Interviewer: An asparagine on a target loop stands out at this site, drawing hydrogen bonds from both CDR2 and CDR3 of the starting nanobody. The target is a DUF4402 domain-containing protein from Abyssibacter.

Its sequence: MSVLGLSATGAFAASQGNPGDTSSGSTTVTASVPPLIRIFNLADINLGTYNPSDNDNSNEGLSGSTDVCVLMNNSTTYNVIVSSNTAAFQLDSATASDSIAFTAEFNGSPLTYNTALAGNTPDSASSLAVSNCDSGDADELVITIDETVLEDALAANDYTATLTLLVAED

The starting nanobody: EVKLVESGGGLVQPGGSLRLSCAASGSTFRSYIMGWYRQTPGKQRDLVADILIDDITNYGDSVKGRFTISRDNTKNTVYLQMNSLKPEDTAVYYCYGVFGKLEQYWGQGTQVTVSS

Modelled complex:
């Protein structure tokens, strides 16, 4: 009897039983779970109002932050890239027709516009099921406007930008 | 490996129009970001426009209202429609893309010259 399907090397195939008082066969069941990543728990960042009456020669600008939660189902690091609807790290005002530049940091590391920052540790590497991470070591996005930028800005109440954070497993 | 190929550059009179195309090959992933930077000699590259995977579009200040970026999702191809061209738009235009594990890729560049 020639059973070519049973001669496979390096892989298992189903096996078939022979006739007898008993007969046994086997089947292999396989499944896969892809690497997955989730970002959530972002909040809007309100940097507030620049008050020049507090301005001395110290570098006093505006700063604000949001927690960022990143969950993975794989024990590795992740990359993050940040882009903006203003096409740069800047807030735009339609009423003043002016822009004010900001800097961004993710977990204390500086970001460059549209450039991946690698080597980030997720808030969980074994589960996508955490509903929040405000009780732990959440990742953080920090936005800072240097005082010298604010001193040159035209007056407006509508300086804004919408940032998009994209994350992917390393 | 992802490869980006630009087309559509050239010489045009002020007030004219051009349409740039950039096709991505060598990847089965959809792009996270595709777009265009431009560079004049002695200056750094400036973002002209890009489009993200969720169709969010971003434009540099100097091109808002004149340029329109679009994407053909079935071909990993991005287009830049450039209207009301000015001499200041003269530059080498580079296609830019982010794929895979958020890796950046650049095309070879195409010259756009706006001159009477």
């Amino acid at each position: 009897m020639s059973v070519l399907g049973l001669s496979a090397t390096g892989a298992f195939a189903a096996s078939q039983g022979n006739p007898g008082d008993t007969s046994s066969g086997s089947t292999t069941v396989t499944a896969s779970v892809p690497p997955l990543i989730r970002i959530f728990n972002l909040a809007d960042i309100n940097l507030g109002t620049y008050n020049p009456s507090d301005n001395d020669n110290s570098n006093e600008g505006l700063s604000g932050s949001t927690d960022v939660c990143v969950l993975m189902n794989n024990s590795t690091t992740y990359n993050v890239i940040v882009s903006s609807n203003t096409a740069a790290f800047q807030l735009d005002s339609a009423t003043a027709s002016d822009s004010i530049a900001f800097t961004a940091e993710f977990n204390g590391s500086p970001l460059t516009y549209n450039t991946a920052l690698a080597g980030n540790t997720p808030d969980s590497a074994s589960s996508l099921a955490v509903s929040n991470c405000d009780s732990g070591d959440a990742d953080e996005l920090v936005i800072t406007i240097d005082e010298t930028v604010l001193e040159d800005a035209l007056a407006a109440n509508d300086y804004t930008a919408t940032l998009t954070l994209l994350v992917a497993e390393d | 490996e992802v490869k980006l190929v630009e087309s559509g550059g050239g010489l045009v009179q002020p007030g004219g129009s051009l349409r740039l195309s950039c096709a991505a090959s060598g990847s089965t992933f959809r792009s996270y970001i595709m777009g265009w930077y431009r560079q004049t000699p002695g200056k750094q590259r400036d973002l002209v426009a890009d489009i993200l995977i969720d169709d969010i579009t971003n434009y540099g200040d100097s091109v808002k209202g004149r340029f329109t970026i679009s994407r053909d999702n079935t071909k990993n191809t991005v287009y830049l429609q450039m209207n009301s061209l000015k001499p200041e738009d003269t530059a080498v235009y580079y296609c830019y893309g982010v794929f895979g594990k958020l890796e950046q890729y650049w095309g070879q560049g195409t010259q756009v010259t706006v001159s009477s």

Designer: That is target N114, which meets binder D50, Y96 and Q104. Numbering runs sequentially along each chain, without an antibody scheme. All structures and binding changes here are computed predictions, not observations. Each variant changes the binder and is compared with the parent sequence, meaning the best design so far.

Interviewer: Does binding survive Y32R with Y59N intact?

Designer: No, it is predicted to weaken greatly. Binder Y32 in CDR1 only grazes target L166, and Y59 in CDR2 brushes target N85, T86 and A87. The variant has no reliable pose, and such faint contacts don't explain the loss.

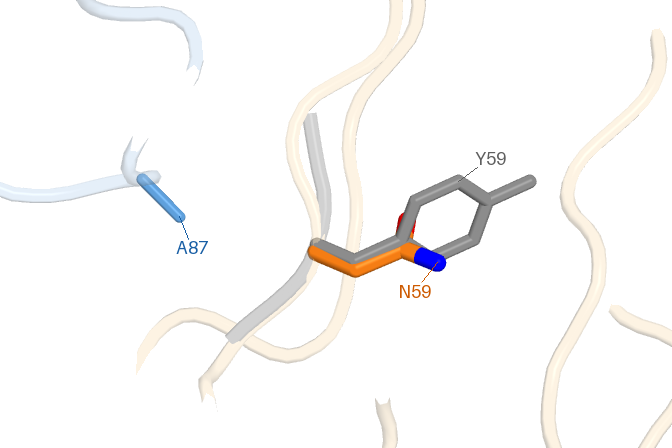
Y59N overlaid on the parent pose near target A87, with the old side chain gray, the new one orange and the target blue. In every panel, a dashed line is a polar contact in that particular model; a bond that most other predictions lack is treated as absent in the text.

Interviewer: Does Y59R alone improve binding?

Designer: No, it's predicted to be roughly neutral, so the parent sequence stays. Arginine skims the same target loop as tyrosine, suggesting room for a long, charged side chain at this edge.

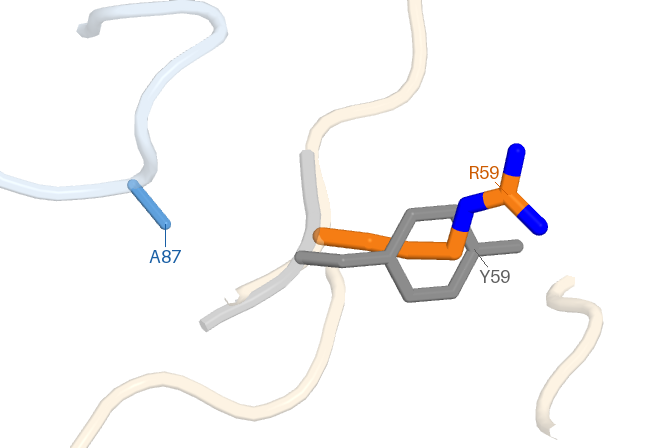
Y59R beside target A87.

Interviewer: Does binding rise after N58L with Y96K?

Designer: No, predicted binding falls steeply. Binder N58 in CDR2 hydrogen-bonds to the backbone of target S84 and N85, and Y96 in CDR3 to that of target N114. Leucine's side chain cannot form such bonds, and lysine replaces a ring with a flexible charge. The variant cannot be placed confidently, and either change could be responsible.

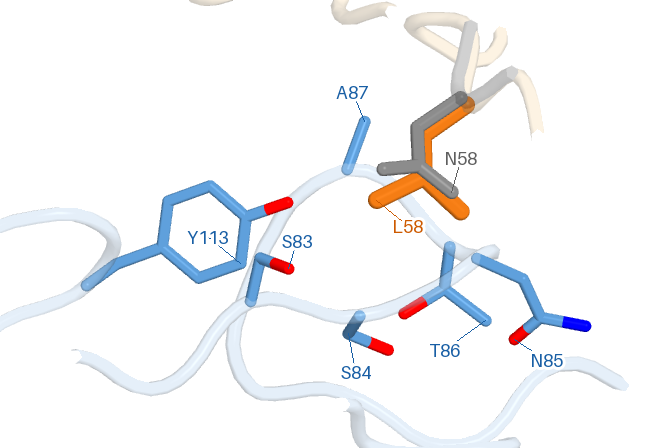
N58L overlaid on the parent pose, with target S83 through A87 and Y113.

Interviewer: Where does L102S stand relative to the parent sequence?

Designer: Far behind in the prediction, with no dependable pose. Binder L102 in CDR3 nestles against target strand residues N79, V80, I81, V167 and A168. Serine is probably too small and polar to cover this largely hydrophobic patch.

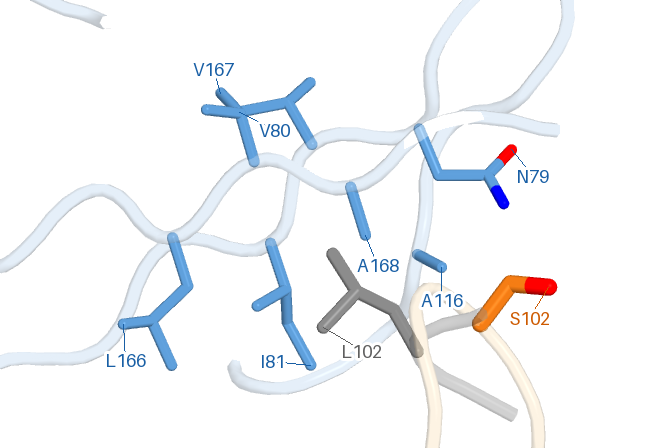
L102S overlaid on the parent pose, with target N79 through I81 and L166 through A168.

Interviewer: Does binding hold up under Y32L with I33G?

Designer: No, modelled binding weakens sharply, leaving the pose uncertain. In the parent's CDR1, I33 rests against target L166 while Y32 just reaches it. Glycine removes a hydrophobic side chain and may loosen the backbone, though its effect can't be separated from that of Y32L.

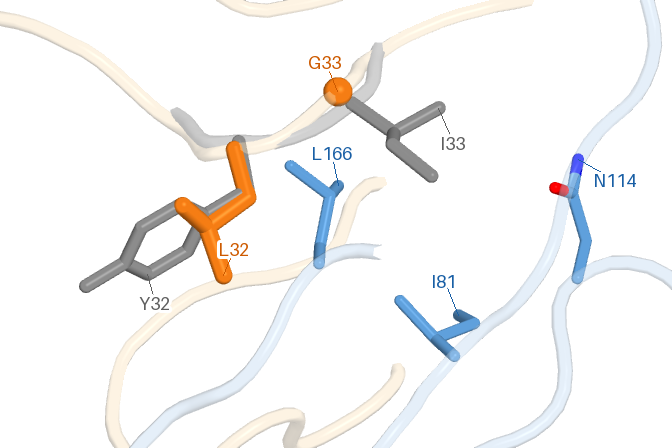
I33G and Y32L overlaid on the parent pose, with target I81, N114 and L166.

Interviewer: Does V98I improve binding?

Designer: No, the prediction is about the same, and valine stays. Either side chain at this CDR3 position leans on target I81, so the extra carbon apparently adds little.

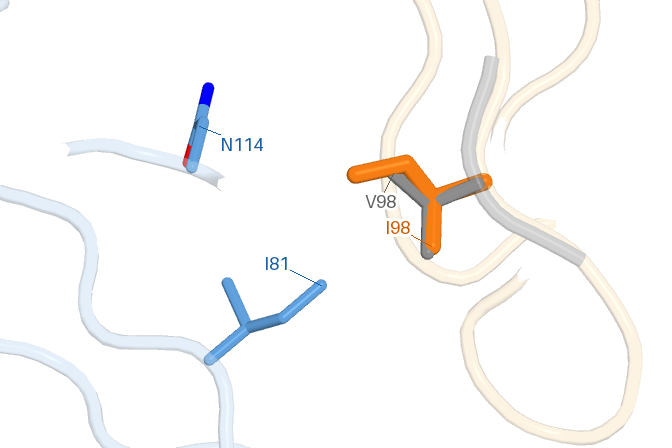
V98I with target I81 and N114.

Interviewer: Tell me whether binding rises after Y32R with Y59D.

Designer: No, computed binding falls. Charges replace tyrosines that lightly touch target L166 and the loop around target T86, and no convincing pose emerges. Both variants containing Y32R lose ground, which casts suspicion on it, but each also changes binder position 59.

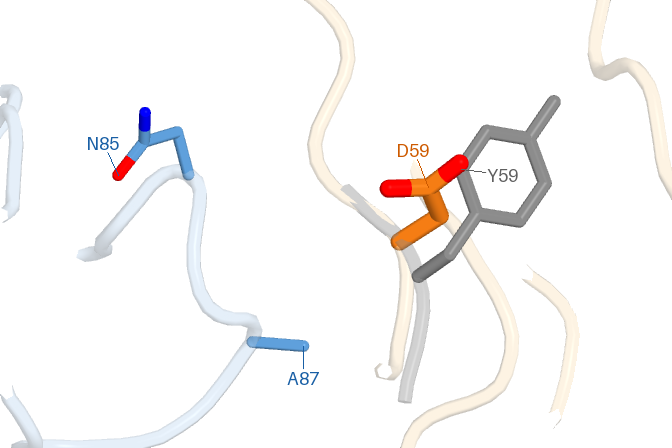
Y59D with target N85 and A87.

Interviewer: Where does Y59L with K101R stand?

Designer: Behind the parent sequence in predicted binding. Binder K101 in CDR3 bonds through its backbone to target N79, lies along target E169 and D170, and bonds to the D170 backbone. Arginine keeps the charge but alters the shape, while leucine replaces the peripheral tyrosine. Without a trustworthy pose, the cause remains open.

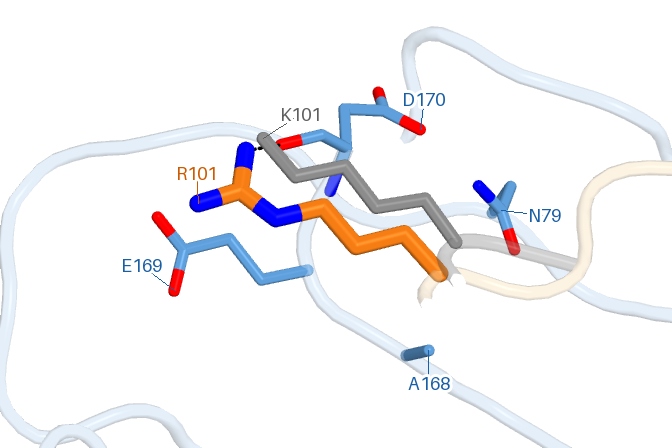
K101R with target N79, A168, E169 and D170.

Interviewer: Does binding survive N58A intact?

Designer: Yes, and it is predicted to improve, so this becomes the parent sequence. Alanine gives up the hydrogen bonds to the backbone of target S84 and N85 but still touches N85 and A87. Burying a polar group means stripping away its water, and the asparagine's bonds may not repay that cost.

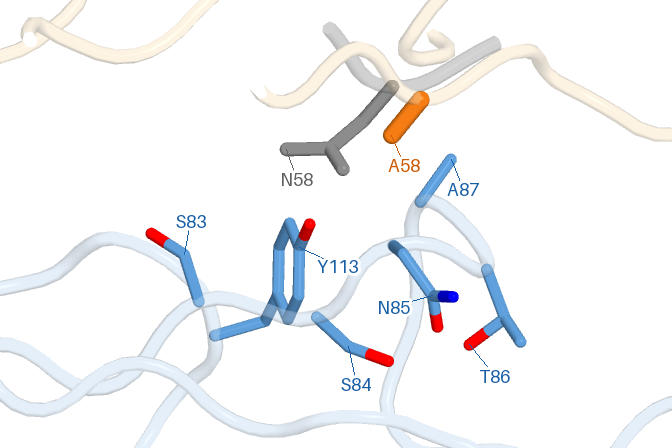
N58A with target S83 through A87 and Y113.

Interviewer: Does I33T improve binding?

Designer: No, it makes predicted binding worse. Isoleucine's contact with target L166 disappears, and threonine only grazes target N114. Binder L52 also loses target T164, and binder K101 loses target E169. A hydrophobic contact here may help seat the wider interface.

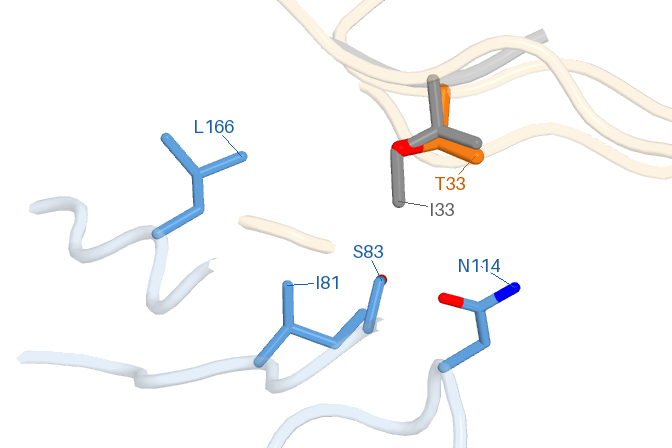
I33T with target I81, S83, N114 and L166.

Interviewer: Does binding rise after D50Q with Q104M?

Designer: Yes, it rises greatly in the prediction, and both changes carry forward. In CDR2, D50 hydrogen-bonds to target N114, whereas the longer, neutral Q50 also bonds to target S83 and Y113. In CDR3, M104 trades glutamine's bond to the N114 backbone for packing against that residue. Binder I56 gains contact with target N85, while binder L52 and K101 lose target S83 and E169, respectively. The broader bonding is a plausible reason, but neither change is isolated.

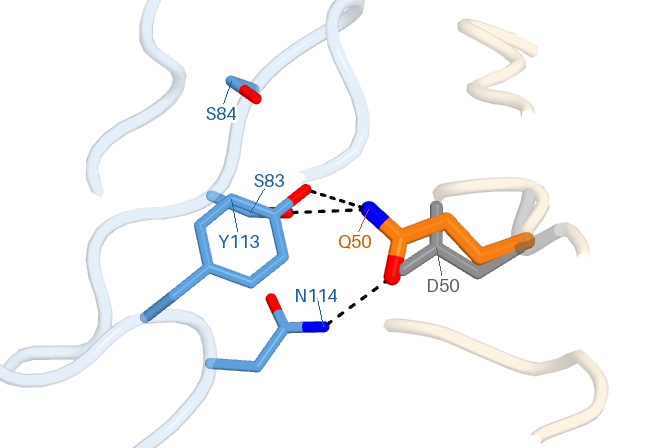
D50Q with target S83, S84, Y113 and N114.

Interviewer: Where does V98I with L102A stand against this parent sequence?

Designer: Far behind, by the prediction, and without a settled pose. Alanine is too short to match leucine's reach across the target strands, which here includes L166. Since V98I alone is neutral in an earlier parent, losing the leucine is the likelier cause.

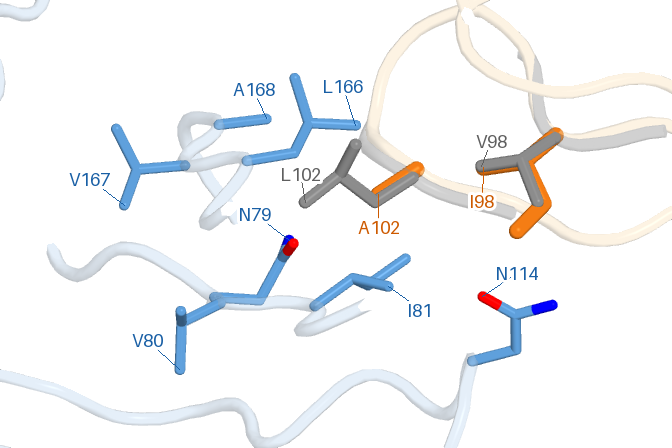
L102A and V98I with target N79 through I81, N114 and L166 through A168.

Interviewer: Does binding withstand F29D with K101A?

Designer: Yes, modelled binding improves, and both join the parent sequence. Binder position 29 in CDR1 makes no lasting target contact either way. A101 loses lysine's contacts with target D170 but keeps the backbone bond to target N79, which needs no long side chain. Binder framework residue Y37 gains a hydrogen bond to target N114, and binder A58 shifts from target A87 to T86. That suggests a small reseating, which either change might cause.

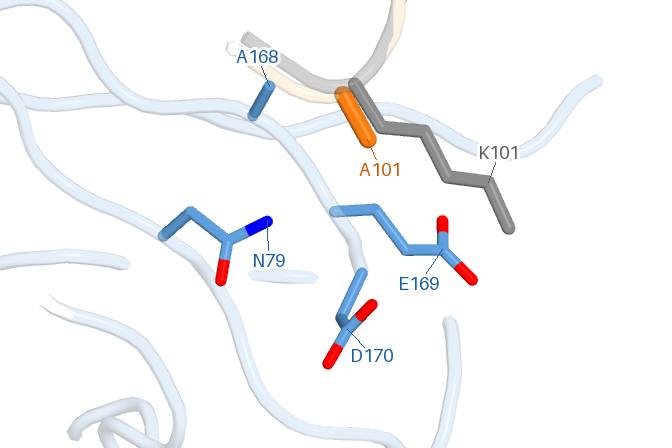
K101A with target N79, A168, E169 and D170.

Interviewer: Does restoring the starting residues with A58N and A101K improve binding?

Designer: No, it makes predicted binding much worse. Binder N58 adds hydrogen bonds to target Y113 and the T86 backbone, and binder K101 forms a salt bridge with target E169. However, binder Q50 loses a bond to the backbone of target S84. Perhaps the asparagine competes with Q50, though lysine may also contribute. Added polar contacts don't guarantee a gain.

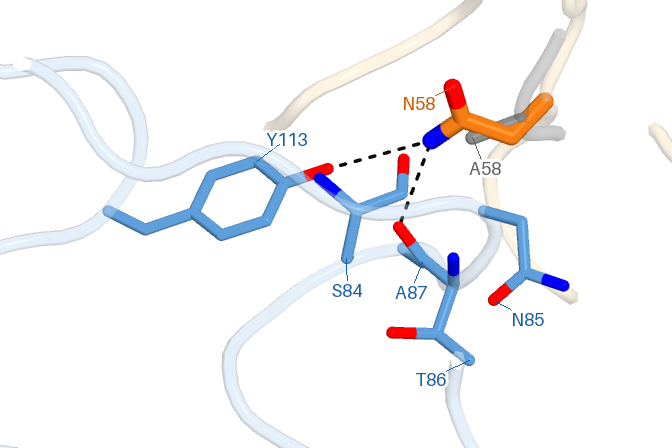
A58N with target S84 through A87 and Y113.

Interviewer: Tell me whether binding rises after E103K.

Designer: No, computed binding stays flat, so glutamate remains. Neither residue at this CDR3 position engages the target consistently, which probably explains why reversing the charge matters so little.

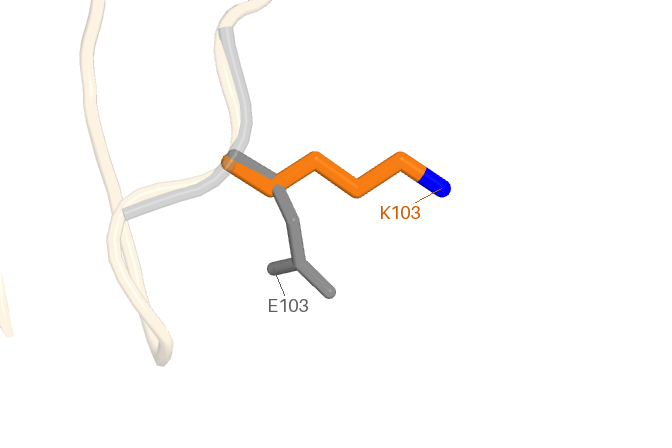
E103K, with no target residue close enough to draw.

Interviewer: Where does I56N with A58D stand?

Designer: Far behind the parent sequence in the prediction. Binder I56 and A58 in CDR2 both sit against target N85, with A58 also touching T86. Polar replacements, one of them charged, may be costly to bury there, but the pose is unresolved and their effects can't be separated.

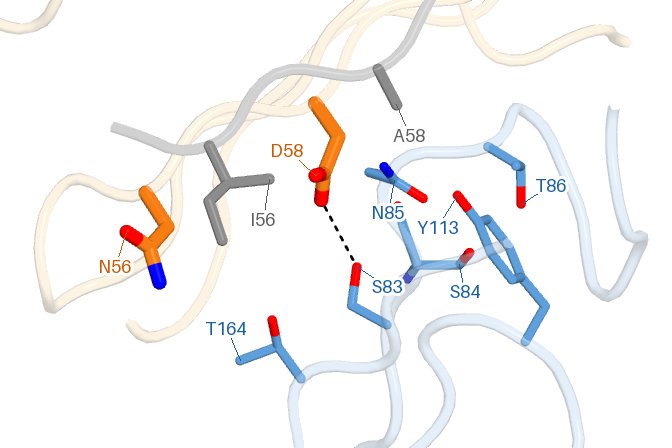
A58D and I56N with target S83 through T86, Y113 and T164.

Interviewer: Does binding survive L102S in the current parent sequence?

Designer: No, it is again predicted to weaken greatly. Serine hydrogen-bonds to target N79, but leucine's packing across the strands vanishes, as does the backbone bond from binder A101 to N79. The new bond appears a poor substitute for hydrophobic bulk.

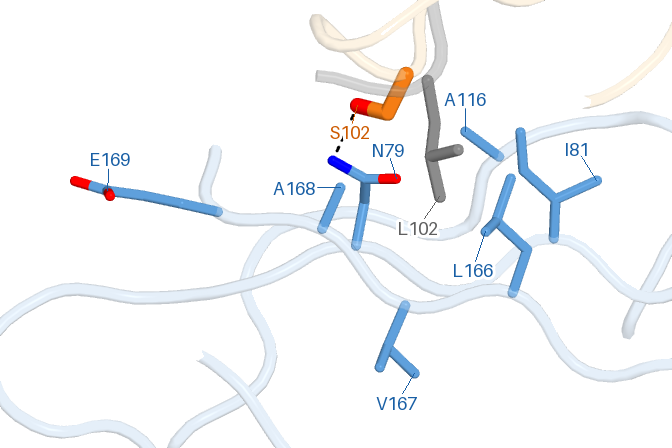
L102S with target N79, I81, A116 and L166 through E169.

Interviewer: Does V98L improve binding?

Designer: No, modelled binding gets worse, and valine is kept. Leucine still meets target I81, but binder Y37 loses its bond to target N114, and binder L102 loses target V80. Since the equally large isoleucine is tolerated in an earlier parent, shape may be the issue: valine and isoleucine branch next to the backbone, leucine farther out.

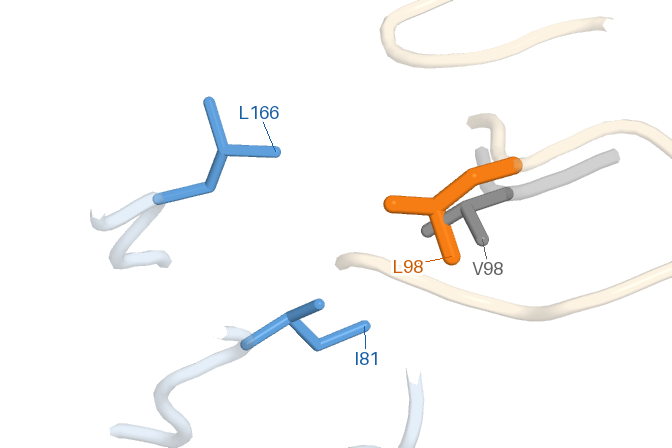
V98L with target I81 and L166.

Interviewer: Which design is best overall?

Designer: The one carrying F29D, D50Q, N58A, K101A and Q104M. It is predicted to bind far better than the start, with a confidently modelled interface.

Its sequence: EVKLVESGGGLVQPGGSLRLSCAASGSTDRSYIMGWYRQTPGKQRDLVAQILIDDITAYGDSVKGRFTISRDNTKNTVYLQMNSLKPEDTAVYYCYGVFGALEMYWGQGTQVTVSS

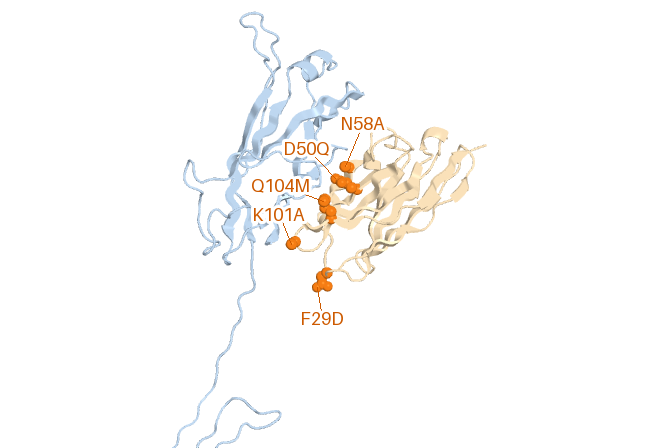
The final complex, with the target pale blue, the binder pale orange and side chains that differ from the start as orange spheres.

Interviewer: What does this target want from a binder?

Designer: On the target's strands, the predictions favor hydrophobic cover: binder L102 across the patch around target I81 and V167, a beta-branched residue at binder 98, and binder I33 against target L166. Around target N114, they favor hydrogen bonds from binder Y37, Q50 and Y96, with M104 accompanying Q50. Against target N85, they favor nonpolar binder I56 and a small alanine at 58. Binder 101 can hold target N79 through its backbone alone, and binder K64 keeps a salt bridge with target D92.

They argue against shrinking binder L102, making 33 polar, putting leucine at 98, making 56 and 58 polar together, or restoring N58 and K101 as a pair.